The binder covered a largely helical surface of the reverse transcriptase zinc-binding domain-containing protein from Eleusine coracana subsp. coracana. Tryptophans and aliphatic side chains lined this surface, with charged residues around it. The 63-residue minibinder met it mainly through helices 1 and 3.

Target sequence: MIEHLLIRCVFSRDIWHHVLQWIGLAELQPRGDEASFNTWWRRASQRARKDTRKGLNSIIILTSWFLWKYRNRVVFDAHTPRPQILISEIRDEAKCWALAGAKRLGRILSQ

Starting binder: MDKEEEIKIMAKFIEEFEKYDKKDGKKIIKKAKRELKKHKDNKQYAEMYQFMIELGPLFLEED

Backbone model:
């Protein structure tokens, strides 16, 4: 189930921590008592400043997209999980999104 | 398909959920299902819309 992949898995929580730490929002990462993606997302959105909320949502979708693709590679291709490689790919892609016109994401990356 | 098109599609997906009530979120998922059928022979589009179909319900979780 995708929710278990995104929010419950230890690998995924490590990814969320490092990605959000990279942009200075580590306090918004999933908490241990948040078993639901919706519960976490609502809290993070409410805690984020209004001017950073759209950038945060962009990074949440981007990270979820990479986790989802990575699950497909690990499950179907028997790849060993490599969190540092995935974190690096997410950072590079976020920069590409900002350069292509995702201005609110670009503002978060500039902090 | 290039990065600019991918980004536009994902950005629209995000914007719809930022504004949604539950009815609007279900419409977004239905739209993604239609787009998946429309683009079934394009692996990049199909993968992206399949992701949206799987992710979308998580934003609509019961109160």
């Amino acid at each position: 189930m995708i929710e278990h992949l995104l929010i419950r898995c230890v690998f995924s929580r490590d990814i969320w921590h490092h990605v959000l730490q990279w942009i200075g929002l580590a306090e918004l990462q999933p908490r241990g008592d948040e078993a639901s993606f919706n519960t976490w997302w609502r809290r993070a959105s409410q805690r984020a400043r209004k001017d950073t909320r759209k950038g945060l949502n962009s990074i949440i979708i981007l990270t979820s997209w990479f986790l989802w693709k990575y699950r497909n590679r690990v499950v179907f291709d028997a790849h060993t999980p490599r969190p540092q490689i995935l974190i690096s790919e997410i950072r590079d892609e976020a920069k590409c999104w900002a350069l292509a016109g995702a201005k609110r994401l670009g503002r978060i990356l500039s902090q | 398909m290039d990065k600019e098109e991918e980004i536009k599609i994902m950005a629209k997906f995000i914007e719809e959920f930022e504004k949604y009530d539950k009815k609007d979120g279900k419409k977004i998922i239905k739209k993604a299902k239609r787009e998946l059928k429309k683009h079934k022979d394009n692996k990049q589009y199909a993968e992206m819309y399949q992701f949206m179909i799987e992710l979308g319900p998580l934003f609509l979780e019961e109160d």

All structures and effects on binding were computed, and none was tested experimentally. Each step was compared with the parent, the best design up to that point.

## Step 1: F51M

F51, in binder helix 3, lay against target S64, W65 and W68. F51M yielded a predicted looser binder and was discarded. Methionine reached both tryptophans but not S64, suggesting that a flexible chain filled the site less well than a flat ring.

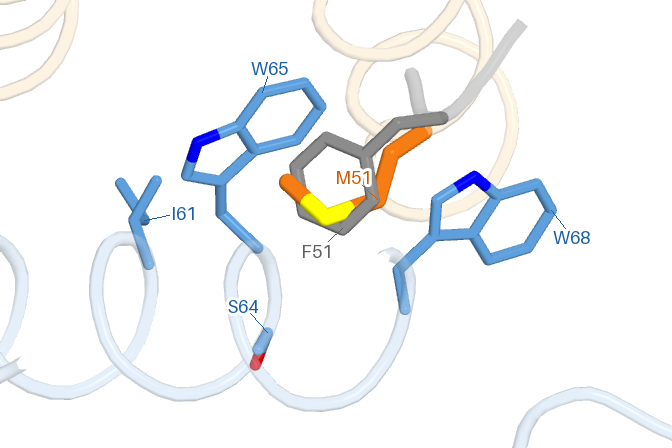
F51M beside target I61, S64, W65 and W68, with the old side chain gray, the new one orange and target residues blue. Here and below, any dashes link polar atoms that lie close in one sampled model; the discussion ignores those that don't recur across predictions.

## Step 2: F13H, E47D, F51M, E54P

Binder F13 touched target I61, while E47 and F51 shared target W65 and W68. Binder E54 hydrogen-bonded to target W68 and paired with R71. The four substitutions registered a large predicted loss and were discarded. No reliable binding arrangement emerged. Proline may have disrupted helix 3, but its effect was not isolated.

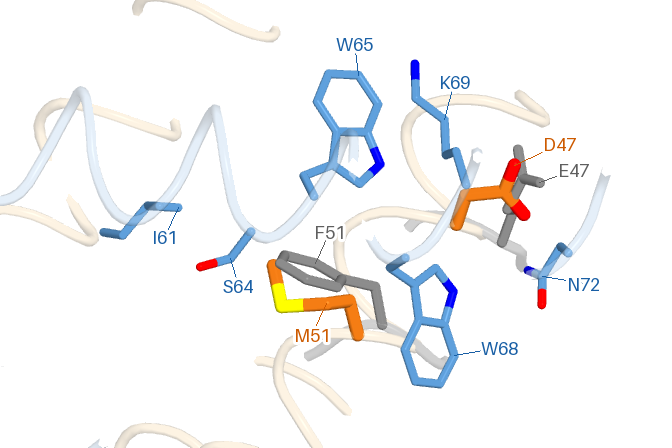
F51M and E47D near target S64, W65, W68 and K69.

## Step 3: M10Q, F13L, F59N, L60I

Binder M10 rested on target W65 and W97, F13 on I61, and F59 on F37, W41 and I61, while L60 grazed N38. With these substitutions, recognition was predicted to deteriorate, and the parent stayed. Q10 gained a hydrogen bond to target W97, but N59 kept only W41 and lost the backbone hydrogen bond to N38. Reduced nonpolar coverage may have contributed.

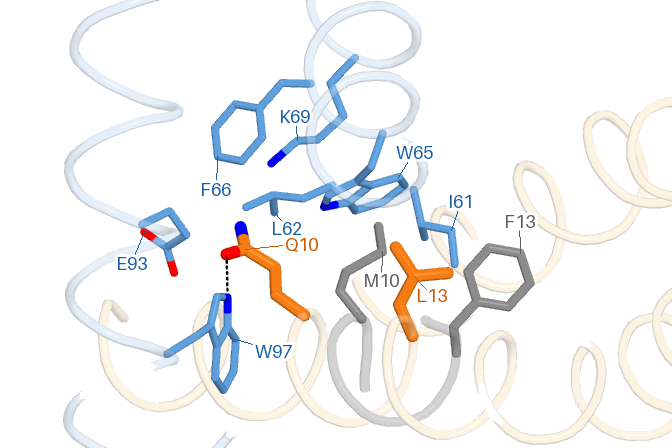
M10Q and F13L near target I61, W65, E93 and W97, with the old binder overlaid on the new pose.

## Step 4: A11L

A11, in binder helix 1, had no persistent target contact. Under A11L, predicted affinity moved upward, and the variant became the parent. Leucine reached target W97 and A102, probably burying hydrophobic surface that alanine was too short to cover. Binder F51 also gained contact with target I61.

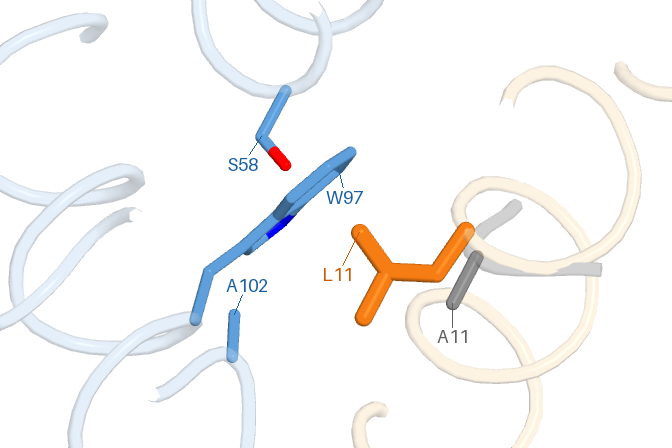
A11L beside target S58, W97 and A102.

## Step 5: K3R

K3, in binder helix 1, lay against target E93 and formed a salt bridge with it. K3R made the binder bind about as well in the model and was not adopted. Arginine lost the packing but kept the bridge, suggesting that either positive side chain served.

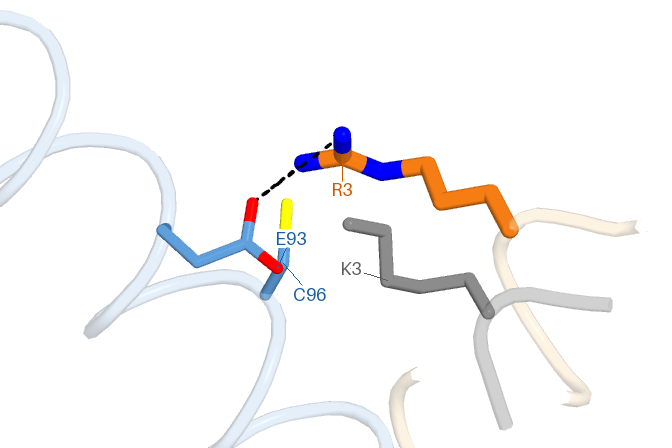
K3R beside target E93 and C96.

## Step 6: F17Y, F51W, F59E, L60Y

Binder F17 and L60 brushed target W41 and N38, respectively. Binder F51 contacted target I2, I61, S64, W65 and W68, and F59 covered F37 and W41. In this variant, predicted recognition was poorer, and it was dropped. Y17 engaged target W41 and I61, and W51 kept most contacts, but E59 only grazed R42. Binder E54 also lost its bonds to target W68 and R71. Placing a charge by the aromatic patch was one plausible cost among several.

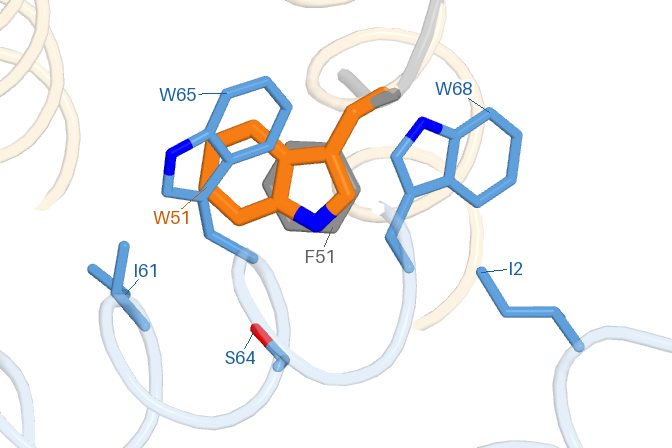
F51W among target I2, I61, S64, W65 and W68.

## Step 7: E61D

E61, in the binder's tail, touched target N38 and paired with R42. E61D yielded a binder predicted to match the parent, which was retained. The shorter aspartate lost that salt bridge, while binder E18 gained one with target K54. The tail's bridge was perhaps dispensable or compensated.

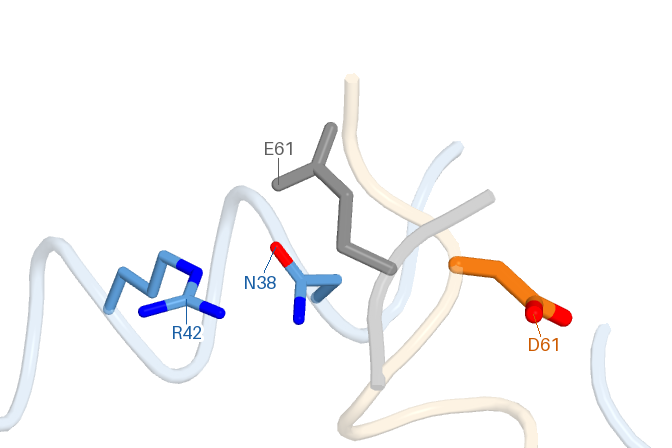
E61D near target N38 and R42.

## Step 8: F51Q

Binder F51 sat among target I2, I61, S64, W65 and W68. The computed verdict on F51Q was a large loss, and it was rejected. Glutamine retained only the tryptophans, and its polar amide probably suited this mostly hydrophobic site poorly.

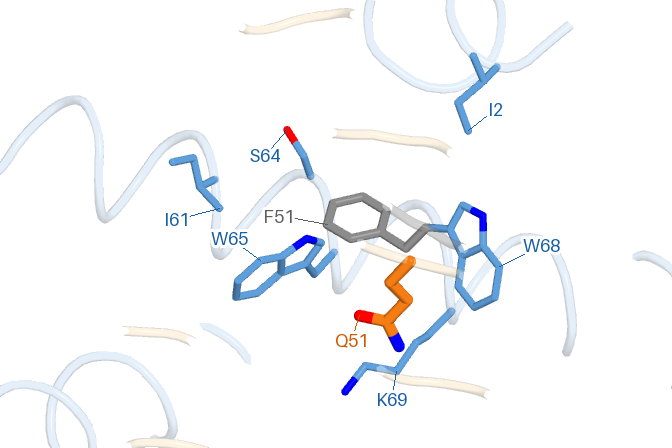
F51Q among target I2, I61, S64, W65 and W68.

## Step 9: F51L

The parent's F51 ring linked target W65 and W68 with I2, I61 and S64. With F51L, recognition was expected to deteriorate sharply, so phenylalanine stayed. Leucine touched only the tryptophans, the binder shifted, and its E54 lost the bonds to target W68 and R71. Hydrophobicity alone appeared insufficient.

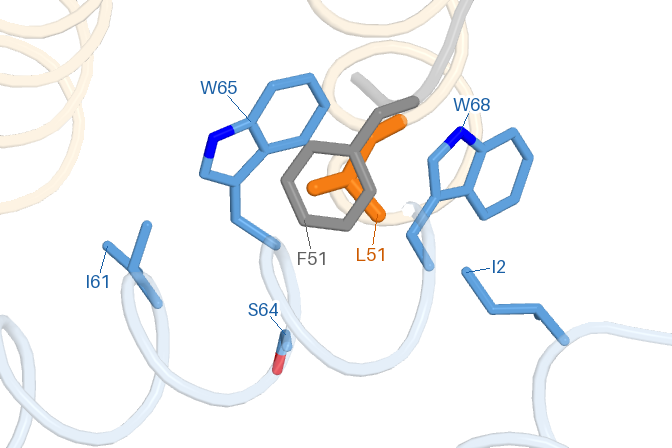
F51L among target I2, I61, S64, W65 and W68.

## Step 10: F51V

Binder F51 again started from its site beside target S64, W65 and W68. Under F51V, modeled affinity moved far downward, and the substitution was dropped. Valine lost target I2, I61 and S64, probably for lack of reach, and its branching may also have disfavored the helix.

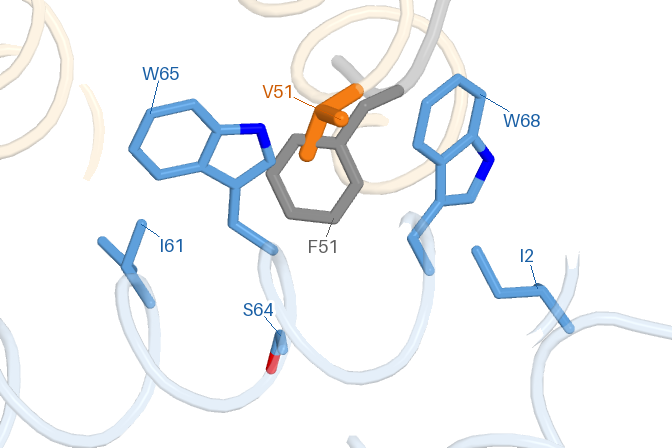
F51V among target I2, I61, S64, W65 and W68.

## Step 11: E6A

E6, in binder helix 1, hydrogen-bonded to target W65 but lay near the like-charged E93. E6A left predicted binding about the same and was not kept. Alanine made no lasting contact, so relief of repulsion may have offset the missing bond, or neither mattered much.

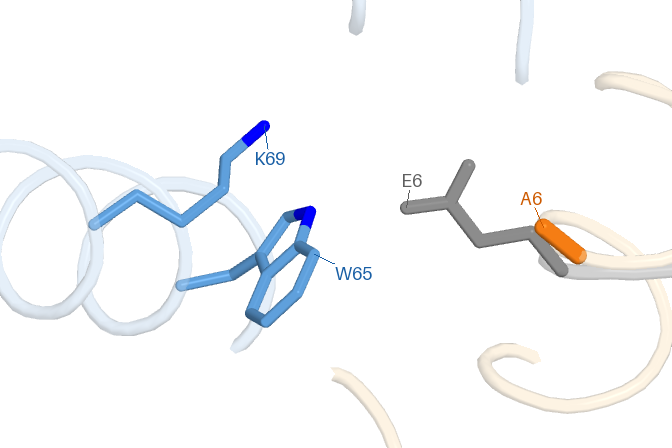
E6A near target W65 and K69.

## Step 12: L58W

L58, in binder helix 3, rested on target I2, E3 and F37, with a backbone hydrogen bond to N38. In the L58W variant, modeled recognition was poorer, and leucine stayed. Tryptophan preserved these contacts and added packing against target N38, so local contacts did not explain the result. Its bulk may have disturbed the fit elsewhere, as binder L11 and E47 lost target A102 and W68, respectively.

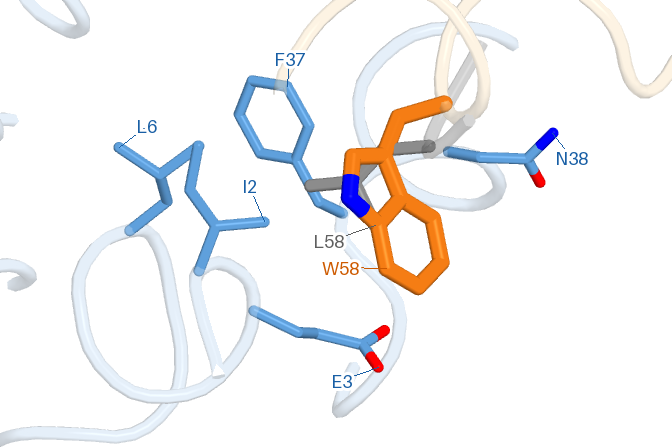
L58W beside target I2, E3, L6, F37 and N38.

## Step 13: F51D

Binder F51 presented a nonpolar ring to target W65, W68 and their neighbors. F51D yielded a much looser binder in the prediction and was rejected. Aspartate hydrogen-bonded to both tryptophans but lost target I2, I61 and S64. The bonds probably could not repay the lost packing and the cost of burying a charge.

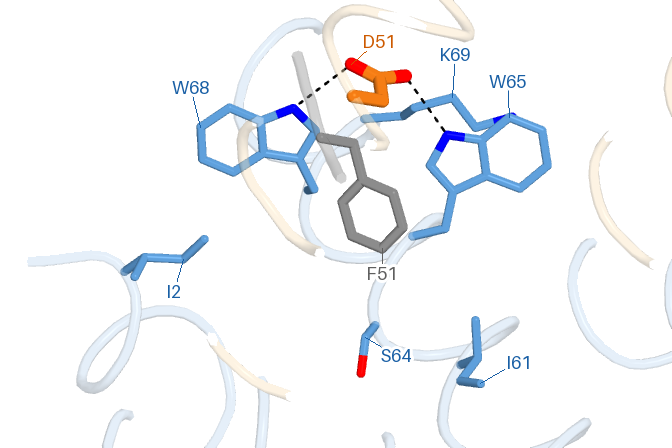
F51D among target I2, I61, S64, W65 and W68.

## Step 14: K3N, I7K, F51Y, F59M

Binder K3 paired with target E93, I7 covered C96 and W97, F51 adjoined W65 and W68, and F59 lay on F37 and W41. The set registered a large computed loss and was discarded. N3 lost the salt bridge, K7 lost target C96, and M59 lost F37 and the bond to N38. Y51 hydrogen-bonded to the target backbone at I61 and W65 but no longer touched I2. The cost could not be assigned to one substitution.

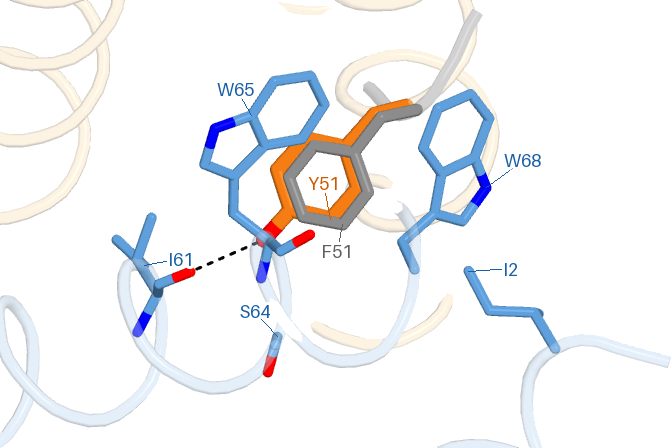
F51Y among target I2, I61, S64, W65 and W68.

## Step 15: F13I, F51M, L55Y, L60S

Binder F13 touched target I61, and F51 occupied its site by W65 and W68. Binder L55 lightly contacted target I2, L6, F37 and I61, and L60 grazed N38. With all four replaced, recognition was predicted to deteriorate greatly, and the parent stood. No dependable complex was obtained. F51M had been unfavorable alone, and tyrosine may have added crowding.

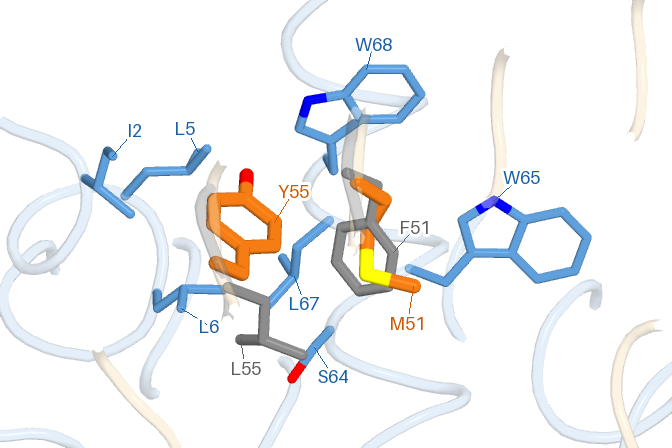
L55Y and F51M near target I2, L6, S64, W65 and W68.

## Step 16: E6Q

Binder E6 accepted a hydrogen bond from target W65, close to E93. Under E6Q, predicted affinity hardly moved, and the parent was kept. Glutamine only skimmed target W65. As with alanine, giving up both the bond and the charge appeared to have little net effect.

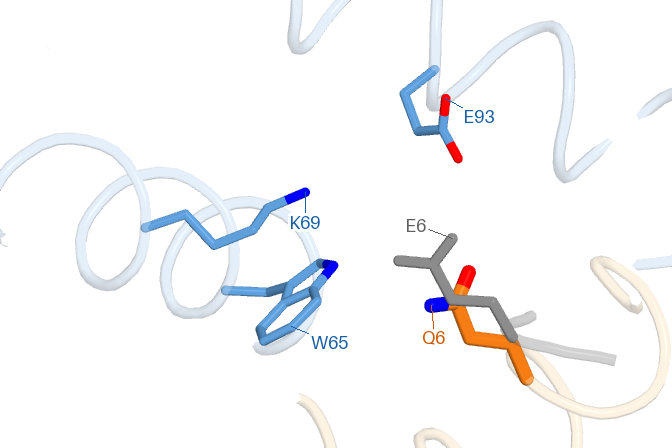
E6Q near target W65, K69 and E93.

## Step 17: E47Y

E47, in binder helix 3, lay along target W65, W68 and K69. E47Y made no clear difference to computed binding and was not adopted. Tyrosine added hydrogen bonds to target W68 and N72, but binder E54 lost its own bond to W68, and F51 lost target I61. These changes may have cancelled.

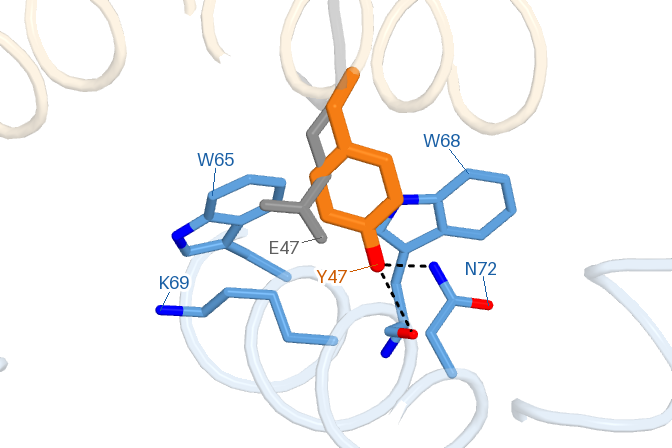
E47Y beside target W65, W68, K69 and N72.

## Step 18: Y20N

Y20, in a binder loop, had no stable contact with the target. In the Y20N variant, predicted recognition was better, and it became the parent. Asparagine made no stable contact either, and the interface changes did not explain the gain. An effect on loop conformation was possible.

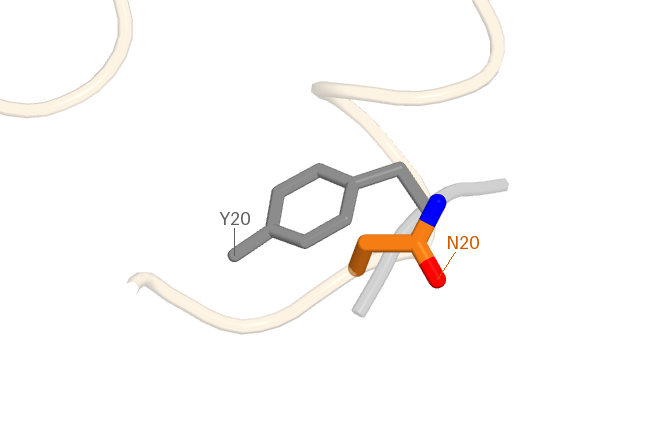
Y20N, with no target residue close enough to be drawn.

## Step 19: I14V, M48L, P57K, D63N

Binder I14 contacted target N57, I60 and I61, and M48 grazed W65, while P57 and D63 had no regular partners. Together the substitutions yielded a predicted tighter binder and were carried forward. V14 settled on target S58, I61 and W97, L48 packed against W65, and N63 hydrogen-bonded to S36. K57 made no lasting contact, although removing proline may have steadied helix 3. None of the four was tested alone.

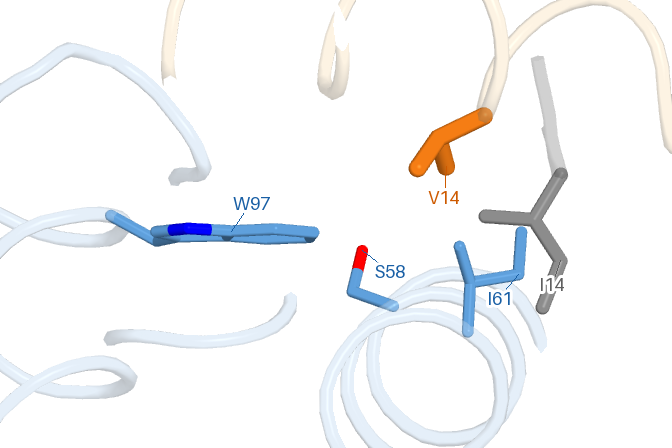
I14V near target S58, I61 and W97, with the old binder overlaid on the new pose.

## Final design

The best design carried A11L, I14V, Y20N, M48L, P57K and D63N. It was predicted to bind far better than the starting binder, with a confidently modeled interface. In this complex, binder N20 did reach the target, lying against W41 and forming a backbone hydrogen bond to R42.

Final binder: MDKEEEIKIMLKFVEEFEKNDKKDGKKIIKKAKRELKKHKDNKQYAELYQFMIELGKLFLEEN

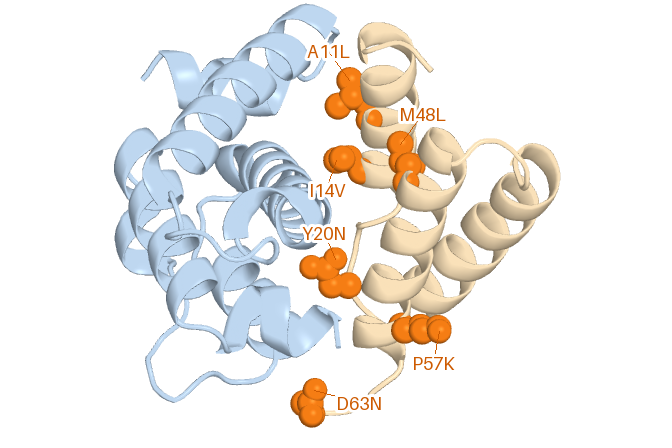
The final complex, with the target pale blue, the binder pale orange and side chains that differ from the start as orange spheres.

## Preferences of the target

The predictions favored phenylalanine at binder position 51, against target S64, W65 and W68. Every single substitution there lost contact with S64 and weakened modeled binding. Tryptophan and tyrosine appeared only in unfavorable combinations, leaving their own effects unresolved.

The favored design covered target W97 with nonpolar I7, M10, L11 and V14, among which leucine at position 11 gave an isolated gain. Near target F37, N38 and W41, leucine was preferred to tryptophan at binder position 58. Every variant replacing binder F59 fared worse, although each carried other substitutions. Asparagine was favored over tyrosine at binder position 20, for unclear reasons.

Charged binder positions 3, 6, 47 and 61 tolerated the single substitutions tried, without benefit. The predictions argued against smaller or polar side chains at position 51, extra bulk at position 58, and trading hydrophobic packing for hydrogen bonds.